# Fitting an antibody to an Enterococcus zinc finger

An asparagine sits between a proline and a cysteine on a loop of our target, a YgiT-type zinc finger protein from Enterococcus. The starting antibody Fv meets it with histidine and tyrosine rings. All structures and outcomes here are computed, not measured, and real binding may differ.

Target: MKCNVCKTKMKDATTEIEVLVKGRKVKALNVPAYNCPNCDEIRMDELIEKLVQTYAKGSKEATFDFAEVKPRGVGITLGKK

Starting Fv: VH: QVQLKQSDAELVKPGASVKISCKASGYDFTEYHIHWVKQKPEQGLDWIGYIDPEEGTTKYNEKFKDKVTLTADKSSSTASMHLNSLTSEDSAVYFCKRKDFPIRYWGQGTTLTVSS VL: DILMTQSHKFMSTSVGDRVSITCKASQDIGSYLAWYQQKPGRSPKVLIYSARLSQTGVPDRFTGSGSGTDFTLTISNVQSEDLTDYFCQQGKSFPFTFGVGTKLELK

The two are predicted to dock like this:
């Protein structure tokens, strides 16, 4: 996958995201992403973005680790990584 | 811990050349490009260019292409900026930086003063 | 080159106030906009990236908004340590370019 800005080959990475859920900020850690080693471009697959939103809505904690969330019948299965 | 340590302030005469260095530690130096930024008081910031430490490939802002040469030395994990034919317009603070997000890493800045 | 314009070089405020600093791009840059804070003698610190996303460790009182050409950094409940310089940078196309900055001062 190439960066939209500089065309440098993007790297597999993890990132942190804050999601606003009913006025609360919920931070997702270790979210799978593609990272440009040159510029500030970072991207996620649409499926991963949807899962982050779903998990944030279900979280009572201010922070959760995306890599450690287990599927609980949401219809979407993640590989561990 | 990721750190970018820049060389000390320089005082040089017009017409000379100078080398400003940026030593990286705490990560694989070849994994990320190094960018250089010029800051003059009251005039803001100018992006100078970048270097890919792995391939040695560069990109320059046209404003600086005849002034600046960027190099990287893998063995010392050091990026360097060479400025030639110095004039008072080159007096500034120069920063090296790695990608700003998700993690911010800027060098501490190197003050270059070009004085007769 | 994409020109980044901050219309106010100086803005006066009081501790506890809400202030908005603006940045306008000469062409559509989508959301490829970052906001930086810089204190005297220090390296720039990124506050907001992708126009609206907070960098880790940045207080909640800093928020970014806008897309396309018009962007705003809003500081709610201004603190004394916030009375310093702010500038924007576009990251859409090379050369990357910066606004000249806005100094936030005590009224």
């Amino acid at each position: 996958m190439k960066c939209n800005v500089c065309k440098t080959k993007m790297k597999d990475a993890t990132t942190e995201i804050e999601v606003l859920v009913k006025g609360r900020k919920v931070k997702a850690l270790n979210v799978p992403a593609y990272n440009c080693p040159n510029c500030d471009e970072i991207r996620m697959d649409e499926l991963i973005e949807k899962l982050v939103q779903t998990y944030a809505k279900g979280s009572k904690e201010a922070t959760f680790d995306f890599a450690e969330v287990k599927p609980r019948g949401v219809g979407i299965t993640l590989g561990k990584k | 811990q990721v750190q970018l340590k820049q060389s000390d302030a320089e005082l040089v005469k017009p017409g000379a050349s100078v080398k400003i260095s940026c030593k990286a530690s705490g990560y694989d130096f070849t994994e990320y490009h190094i960018h250089w930024v010029k800051q003059k008081p009251e005039q803001g910031l100018d992006w100078i260019g970048y270097i890919d430490p792995e391939e040695g490939t560069t990109k320059y802002n046209e404003k600086f292409k005849d002034k600046v040469t960027l190099t990287a030395d893998k063995s010392s994990s050091t990026a360097s900026m060479h400025l030639n034919s110095l004039t008072s317009e080159d007096s500034a603070v120069y920063f090296c930086k790695r990608k700003d997000f998700p993690i911010r890493y800027w060098g501490q800045g190197t003050t270059l003063t070009v004085s007769s | 080159d994409i020109l980044m314009t901050q219309s106010h070089k100086f803005m006066s405020t009081s501790v506890g106030d809400r202030v908005s600093i603006t940045c306008k791009a000469s062409q559509d840059i989508g959301s490829y906009l970052a906001w930086y804070q810089q204190k005297p003698g220090r390296s720039p610190k990124v506050l907001i990236y992708s126009a609206r996303l907070s960098q880790t460790g940045v207080p909640d009182r800093f928020t970014g908004s806008g897309s396309g050409t018009d962007f705003t950094l809003t500081i709610s409940n201004v603190q004394s340590e916030d009375l310093t310089d702010y500038f924007c940078q576009q990251g859409k196309s090379f050369p990357f370019t910066f606004g000249v900055g806005t100094k936030l001062e005590l009224k």

Binder residues carry HC (heavy chain) or LC (light chain), and unmarked residues, like that asparagine, Asn38, are the target's. Numbering is sequential along each chain. Each mutant is built on the best design so far, the incumbent, and its substitutions carry forward only if it wins.

## HC Glu31Asp + HC Phe101Glu

Does this mutant lose affinity for the target? Yes, a large loss is predicted. In the incumbent, HC Phe101 rests against Ile42, while HC Glu31 grazes Lys11 and Pro37. The mutant cannot be placed reliably. Putting a carboxylate beside greasy Ile42 and acidic Asp40 is a plausible cause, though neither substitution is tested alone.

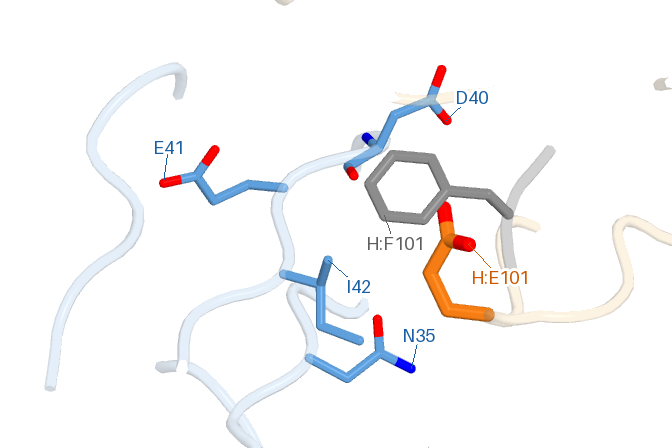
HC Phe101Glu, with the old side chain gray, the new one orange, and target Asn35, Asp40, Glu41 and Ile42 blue. The close-ups each come from a single predicted structure, whose polar contacts are dashed; the text follows the consensus of the predictions, so the two can differ.

## HC Tyr32Ser + LC Gly91Glu

Would this pair bind more weakly than the incumbent, or more strongly? Much more weakly, the prediction says, with no dependable binding geometry. Serine probably cannot cover Pro37 as HC Tyr32 does. LC Gly91 just brushes Val5, and glutamate there may add unwelcome bulk and charge near Asp40.

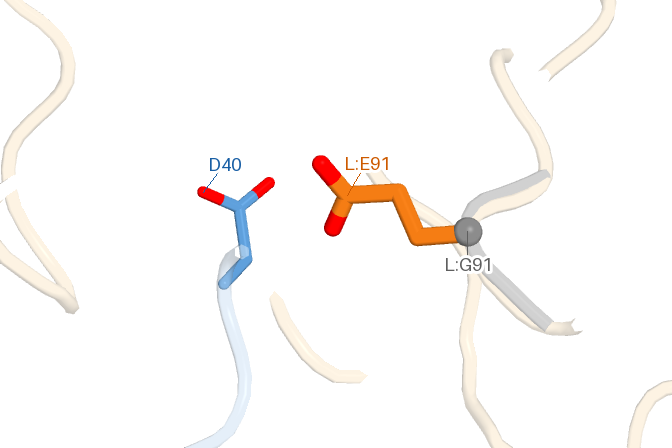
LC Gly91Glu, overlaid on the incumbent's pose, with target Asp40.

## HC Tyr32Phe + HC His33Asp + LC Gly91Val

Do these substitutions improve binding? No, modelled binding is far worse. HC Tyr32 lies against Pro37, while HC His33 touches Asn38 and shares a backbone hydrogen bond with Pro37. Aspartate removes the histidine's ring, and valine may crowd the glycine's space, but the mutant's structure is too uncertain to assign blame.

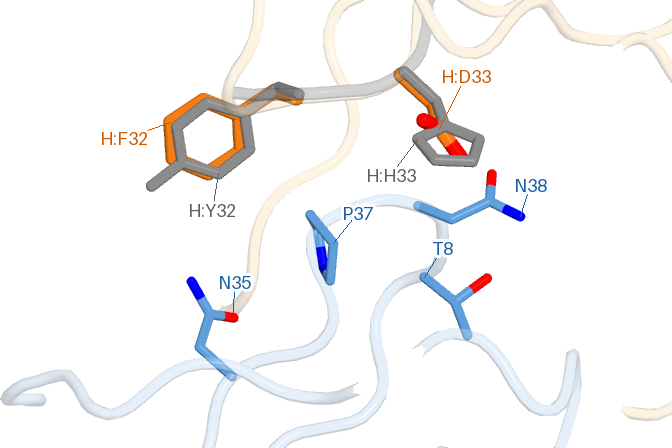
HC His33Asp + HC Tyr32Phe, overlaid on the incumbent's pose, with target Thr8, Asn35, Pro37 and Asn38.

## HC Pro102Gln + LC Tyr32His + LC Phe96Ser

Does this trio make the binder stickier? No, it is predicted to be far less sticky, and its placement is unclear. HC Pro102 only skims Thr15, but LC Tyr32 contacts Val5 and hydrogen-bonds to Glu41, and LC Phe96 covers Val5 and Cys39. Shrinking both light-chain side chains probably leaves that nonpolar patch exposed.

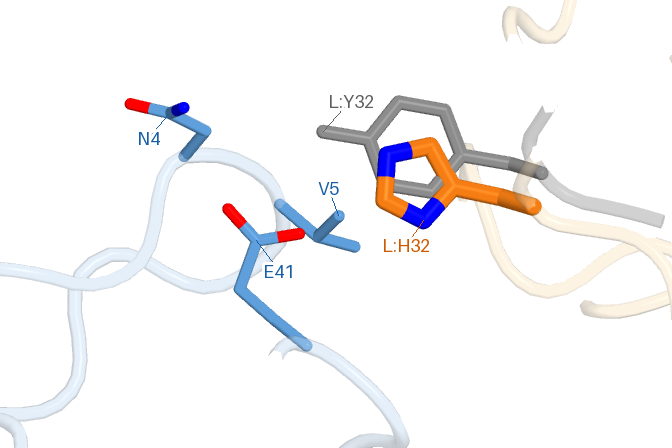
LC Tyr32His, overlaid on the incumbent's pose, with target Asn4, Val5 and Glu41.

## HC Asp100Glu + LC Tyr32Pro + LC Phe94Tyr

Is affinity lost here? Yes, computed affinity falls sharply, and no trustworthy complex emerges. Proline cannot replace LC Tyr32's hydrogen bond to Glu41 and may distort its loop. LC Phe94, which touches Cys6, gains a hydroxyl that could be costly to bury. HC Asp100 has no steady contact to lose.

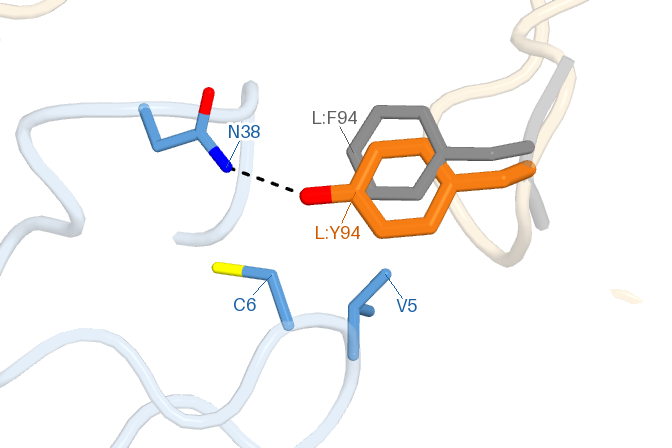
LC Phe94Tyr with target Val5, Cys6 and Asn38.

## HC His33Phe + HC Phe101Ile + HC Ile103Thr

Would this mutant bind more weakly or more strongly? More strongly, by prediction, so it becomes the incumbent.

HC Phe33 keeps the backbone hydrogen bond to Pro37 and extends its packing from Asn38 to Thr8 and Pro37. HC Ile101 still meets Ile42, and now also touches Asp40 and hydrogen-bonds to it through the backbone. HC Thr103, like its predecessor, makes no lasting contact, while HC Glu31 gains a backbone hydrogen bond to Lys11. Better-fitting nonpolar side chains seem the likely explanation, but the credit belongs to the set.

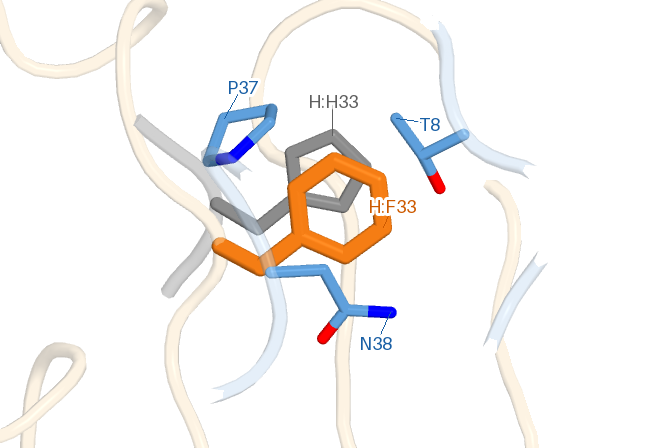
HC His33Phe with target Thr8, Pro37 and Asn38.

## HC Tyr32His + HC Asp100Asn + LC Tyr32Leu

Does this combination improve binding? No, predicted binding is much worse, with no reliable structure to inspect. HC Asp100 now makes a backbone hydrogen bond to Asp40, with their like charges close, so asparagine could ease repulsion. Any relief seems outweighed: leucine cannot make LC Tyr32's hydrogen bond to Glu41, and histidine offers Pro37 a smaller ring than HC Tyr32.

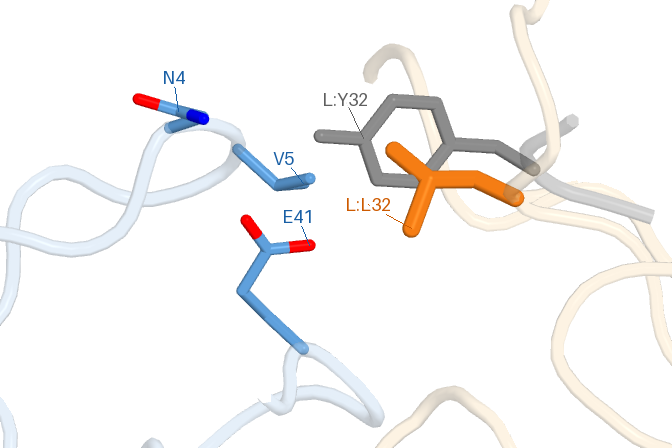
LC Tyr32Leu, overlaid on the incumbent's pose, with target Asn4, Val5 and Glu41.

## HC Phe33Trp + LC Phe96Trp

Do two tryptophans make the binder stickier? No, it is expected to be far less sticky. HC Phe33 already fits against Thr8, Pro37 and Asn38, and LC Phe96 against Val5 and Cys39. Larger rings may overfill either site, although the mutant's contacts are too uncertain to confirm that.

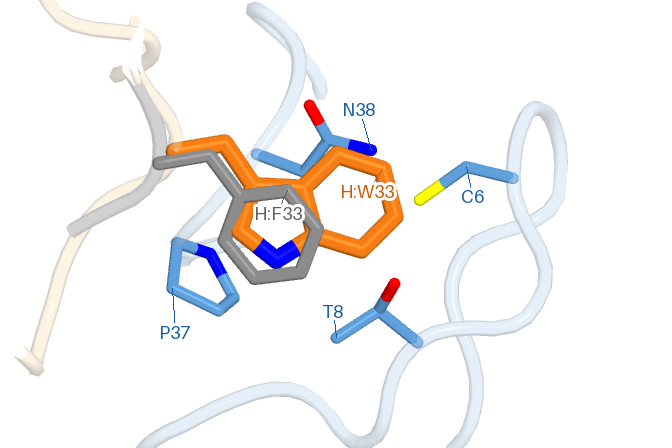
HC Phe33Trp, overlaid on the incumbent's pose, with target Cys6, Thr8, Pro37 and Asn38.

## LC Gly91Tyr + LC Phe94Met

Does this pair cost affinity? Yes, the predicted cost is large, and the complex is poorly defined. Flexible methionine replaces the ring against Cys6, while tyrosine adds bulk near Val5. Glutamate, valine and tyrosine in place of LC Gly91 have all accompanied large setbacks, suggesting limited room, though each arrives with other substitutions.

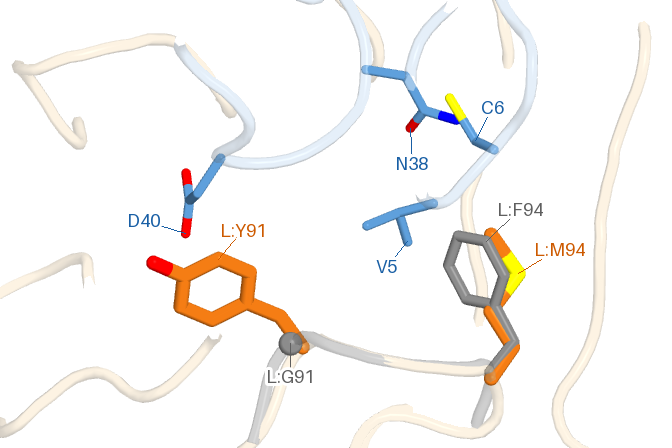
LC Phe94Met + LC Gly91Tyr, overlaid on the incumbent's pose, with target Val5, Cys6, Asn38 and Asp40.

## HC Tyr50Ser + HC Lys99Ile

Weaker or stronger than the incumbent? Far weaker, as modelled, and without a credible placement. HC Lys99 hydrogen-bonds to Asn35 and the backbones of Cys36, Cys39 and Glu41. Its long arm and charged tip suit a loop lined with carbonyl oxygens, and isoleucine offers neither. Serine probably also gives up HC Tyr50's contact with Asn38.

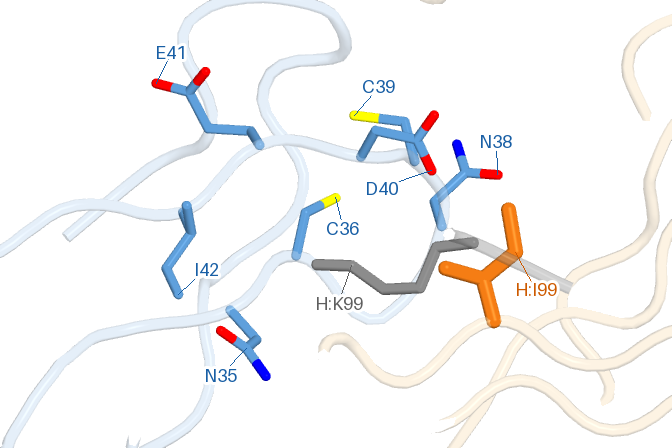
HC Lys99Ile with target Asn35, Cys36, Cys39, Asp40 and Glu41.

## HC Phe33Tyr + LC Leu53Gly

Do these changes improve binding? No, computed binding gets worse. HC Tyr33 keeps phenylalanine's contacts with Thr8, Pro37 and Asn38, and LC position 53 has no steady contact either way. Neighbouring LC Ser54 loses a hydrogen bond to Lys25, but the contacts do not reveal which substitution is responsible.

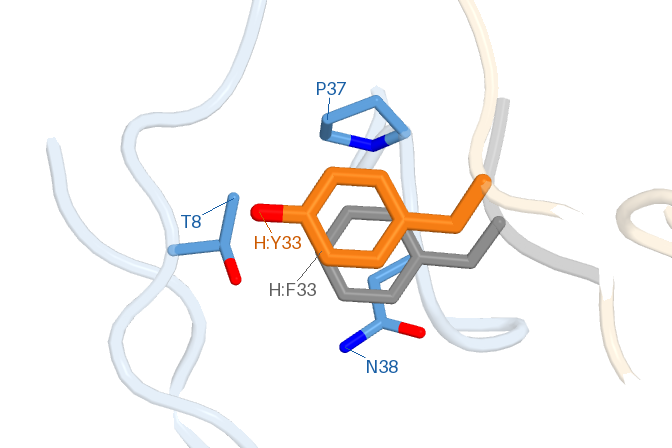
HC Phe33Tyr with target Thr8, Pro37 and Asn38.

## HC Thr57Ser + HC Pro102Arg + LC Gln55Ser

Is this mutant stickier? Yes, it is predicted to be, and it takes over as the incumbent.

Where HC Pro102 leans on Ile42 in the outgoing design, arginine reaches Glu16 and forms a salt bridge. Neither serine position has a steady contact before or after. The binder also shifts: HC Arg104 pairs with Asp40, and HC Ile101 gains Thr15 and Asn35. In exchange, HC Phe33 loses its packing against Pro37, and HC Glu31 and HC Asp100 lose their backbone hydrogen bonds. Matching the target's acids with positive charge plausibly pays for those losses.

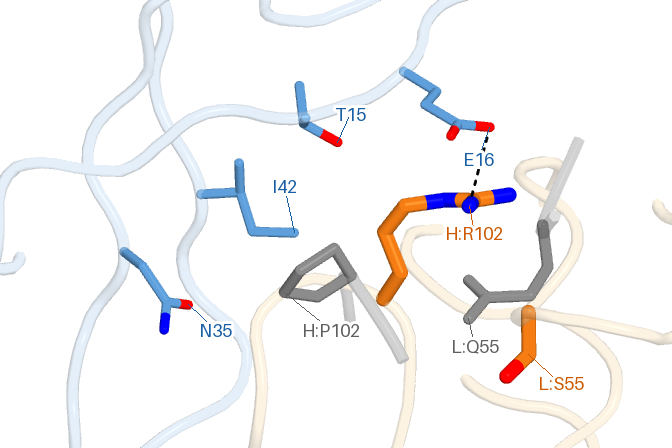
HC Pro102Arg + LC Gln55Ser with target Thr15, Glu16, Asn35 and Ile42.

## HC Phe33Pro + LC Phe94Pro

Does the double proline mutant lose affinity? Yes, modelled affinity drops. HC Pro33 touches Pro37 and Asn38 but loses Thr8 and the backbone hydrogen bond to Pro37, as expected for a residue with no amide hydrogen. LC Pro94 merely grazes Val5, where phenylalanine covers both Val5 and Cys6.

HC His35 also loses its hydrogen bonds to Asn38, and HC Tyr32 leaves Pro37. New heavy-chain contacts with Lys11, Ala13 and Thr14 apparently cannot compensate.

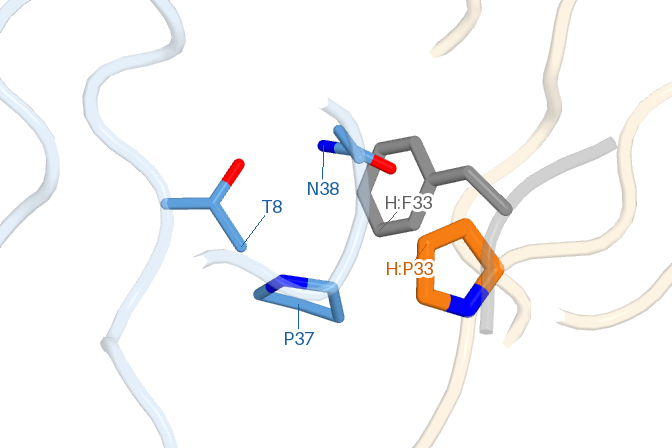
HC Phe33Pro with target Thr8, Pro37 and Asn38.

## HC Tyr32Leu + HC Arg104Lys + LC Tyr49Asn

Would this trio weaken or strengthen binding? Weaken it, according to the prediction. HC Lys104 preserves the salt bridge to Asp40, and HC Leu32 keeps Pro37 but loses Lys11. LC Asn49 gives up tyrosine's contact with Ile42 and scarcely reaches Asp40.

HC Glu31 regains its bond to Lys11 and HC Phe33 its packing on Pro37, but HC His35 no longer presses against Asn38, nor LC Phe96 against Cys39. Thinner packing overall is a reasonable explanation.

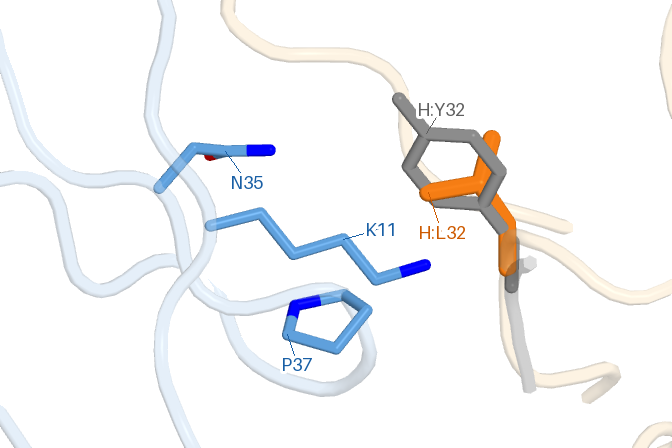
HC Tyr32Leu with target Lys11, Asn35 and Pro37.

## HC Asp52Asn + LC Leu53Gly

Does this pair improve binding? Yes, predicted binding improves, and both substitutions are kept. Neither position steadily touches the target before or after, so contacts do not explain the gain. Removing a negative charge might help against an acidic site. LC Leu53Gly also appears in the losing HC Phe33Tyr mutant, which casts suspicion on that tyrosine, although the backgrounds differ.

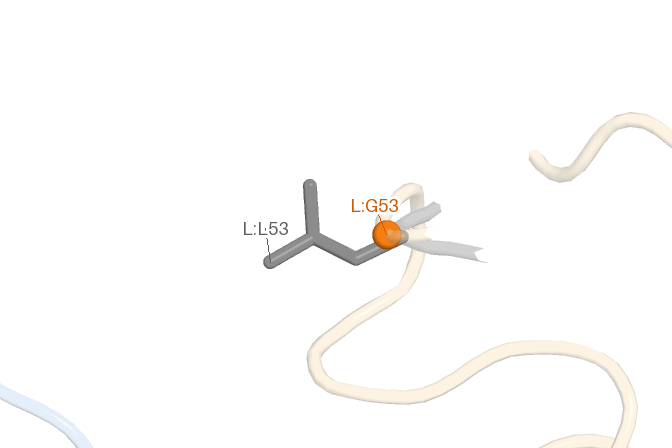
LC Leu53Gly, with no target residue close enough to draw.

## What this target wants

The HC Asp52Asn + LC Leu53Gly mutant is the overall best, predicted to bind far better than the start, with a confidently modelled interface. It also inherits HC His33Phe + HC Phe101Ile + HC Ile103Thr and HC Thr57Ser + HC Pro102Arg + LC Gln55Ser.

Final Fv: VH: QVQLKQSDAELVKPGASVKISCKASGYDFTEYFIHWVKQKPEQGLDWIGYINPEEGSTKYNEKFKDKVTLTADKSSSTASMHLNSLTSEDSAVYFCKRKDIRTRYWGQGTTLTVSS VL: DILMTQSHKFMSTSVGDRVSITCKASQDIGSYLAWYQQKPGRSPKVLIYSARGSSTGVPDRFTGSGSGTDFTLTISNVQSEDLTDYFCQQGKSFPFTFGVGTKLELK

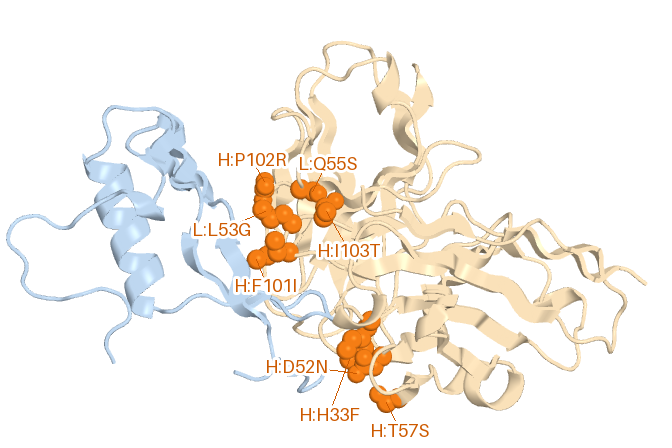
The final complex, with the target pale blue, the binder pale orange, and side chains that differ from the start as orange spheres.

Because every mutant combines substitutions, preferences at single positions are inferences. Around Asn38, the predictions favor rings for packing (HC Tyr32, HC Phe33 and HC Tyr50), with HC His35 and HC Lys99 supplying hydrogen bonds. They favor aromatic cover for the Val5 patch from LC Tyr32, LC Phe94 and LC Phe96, and nonpolar surface against Ile42 from HC Ile101 and LC Tyr49. Glu16 and Asp40 suit the positive charges of HC Arg102 and HC Arg104.

The predictions argue against new acids near Asp40 and Ile42, side chains at LC Gly91, shrinking the light chain's contact rings, and tryptophan or proline in place of the phenylalanines at the interface.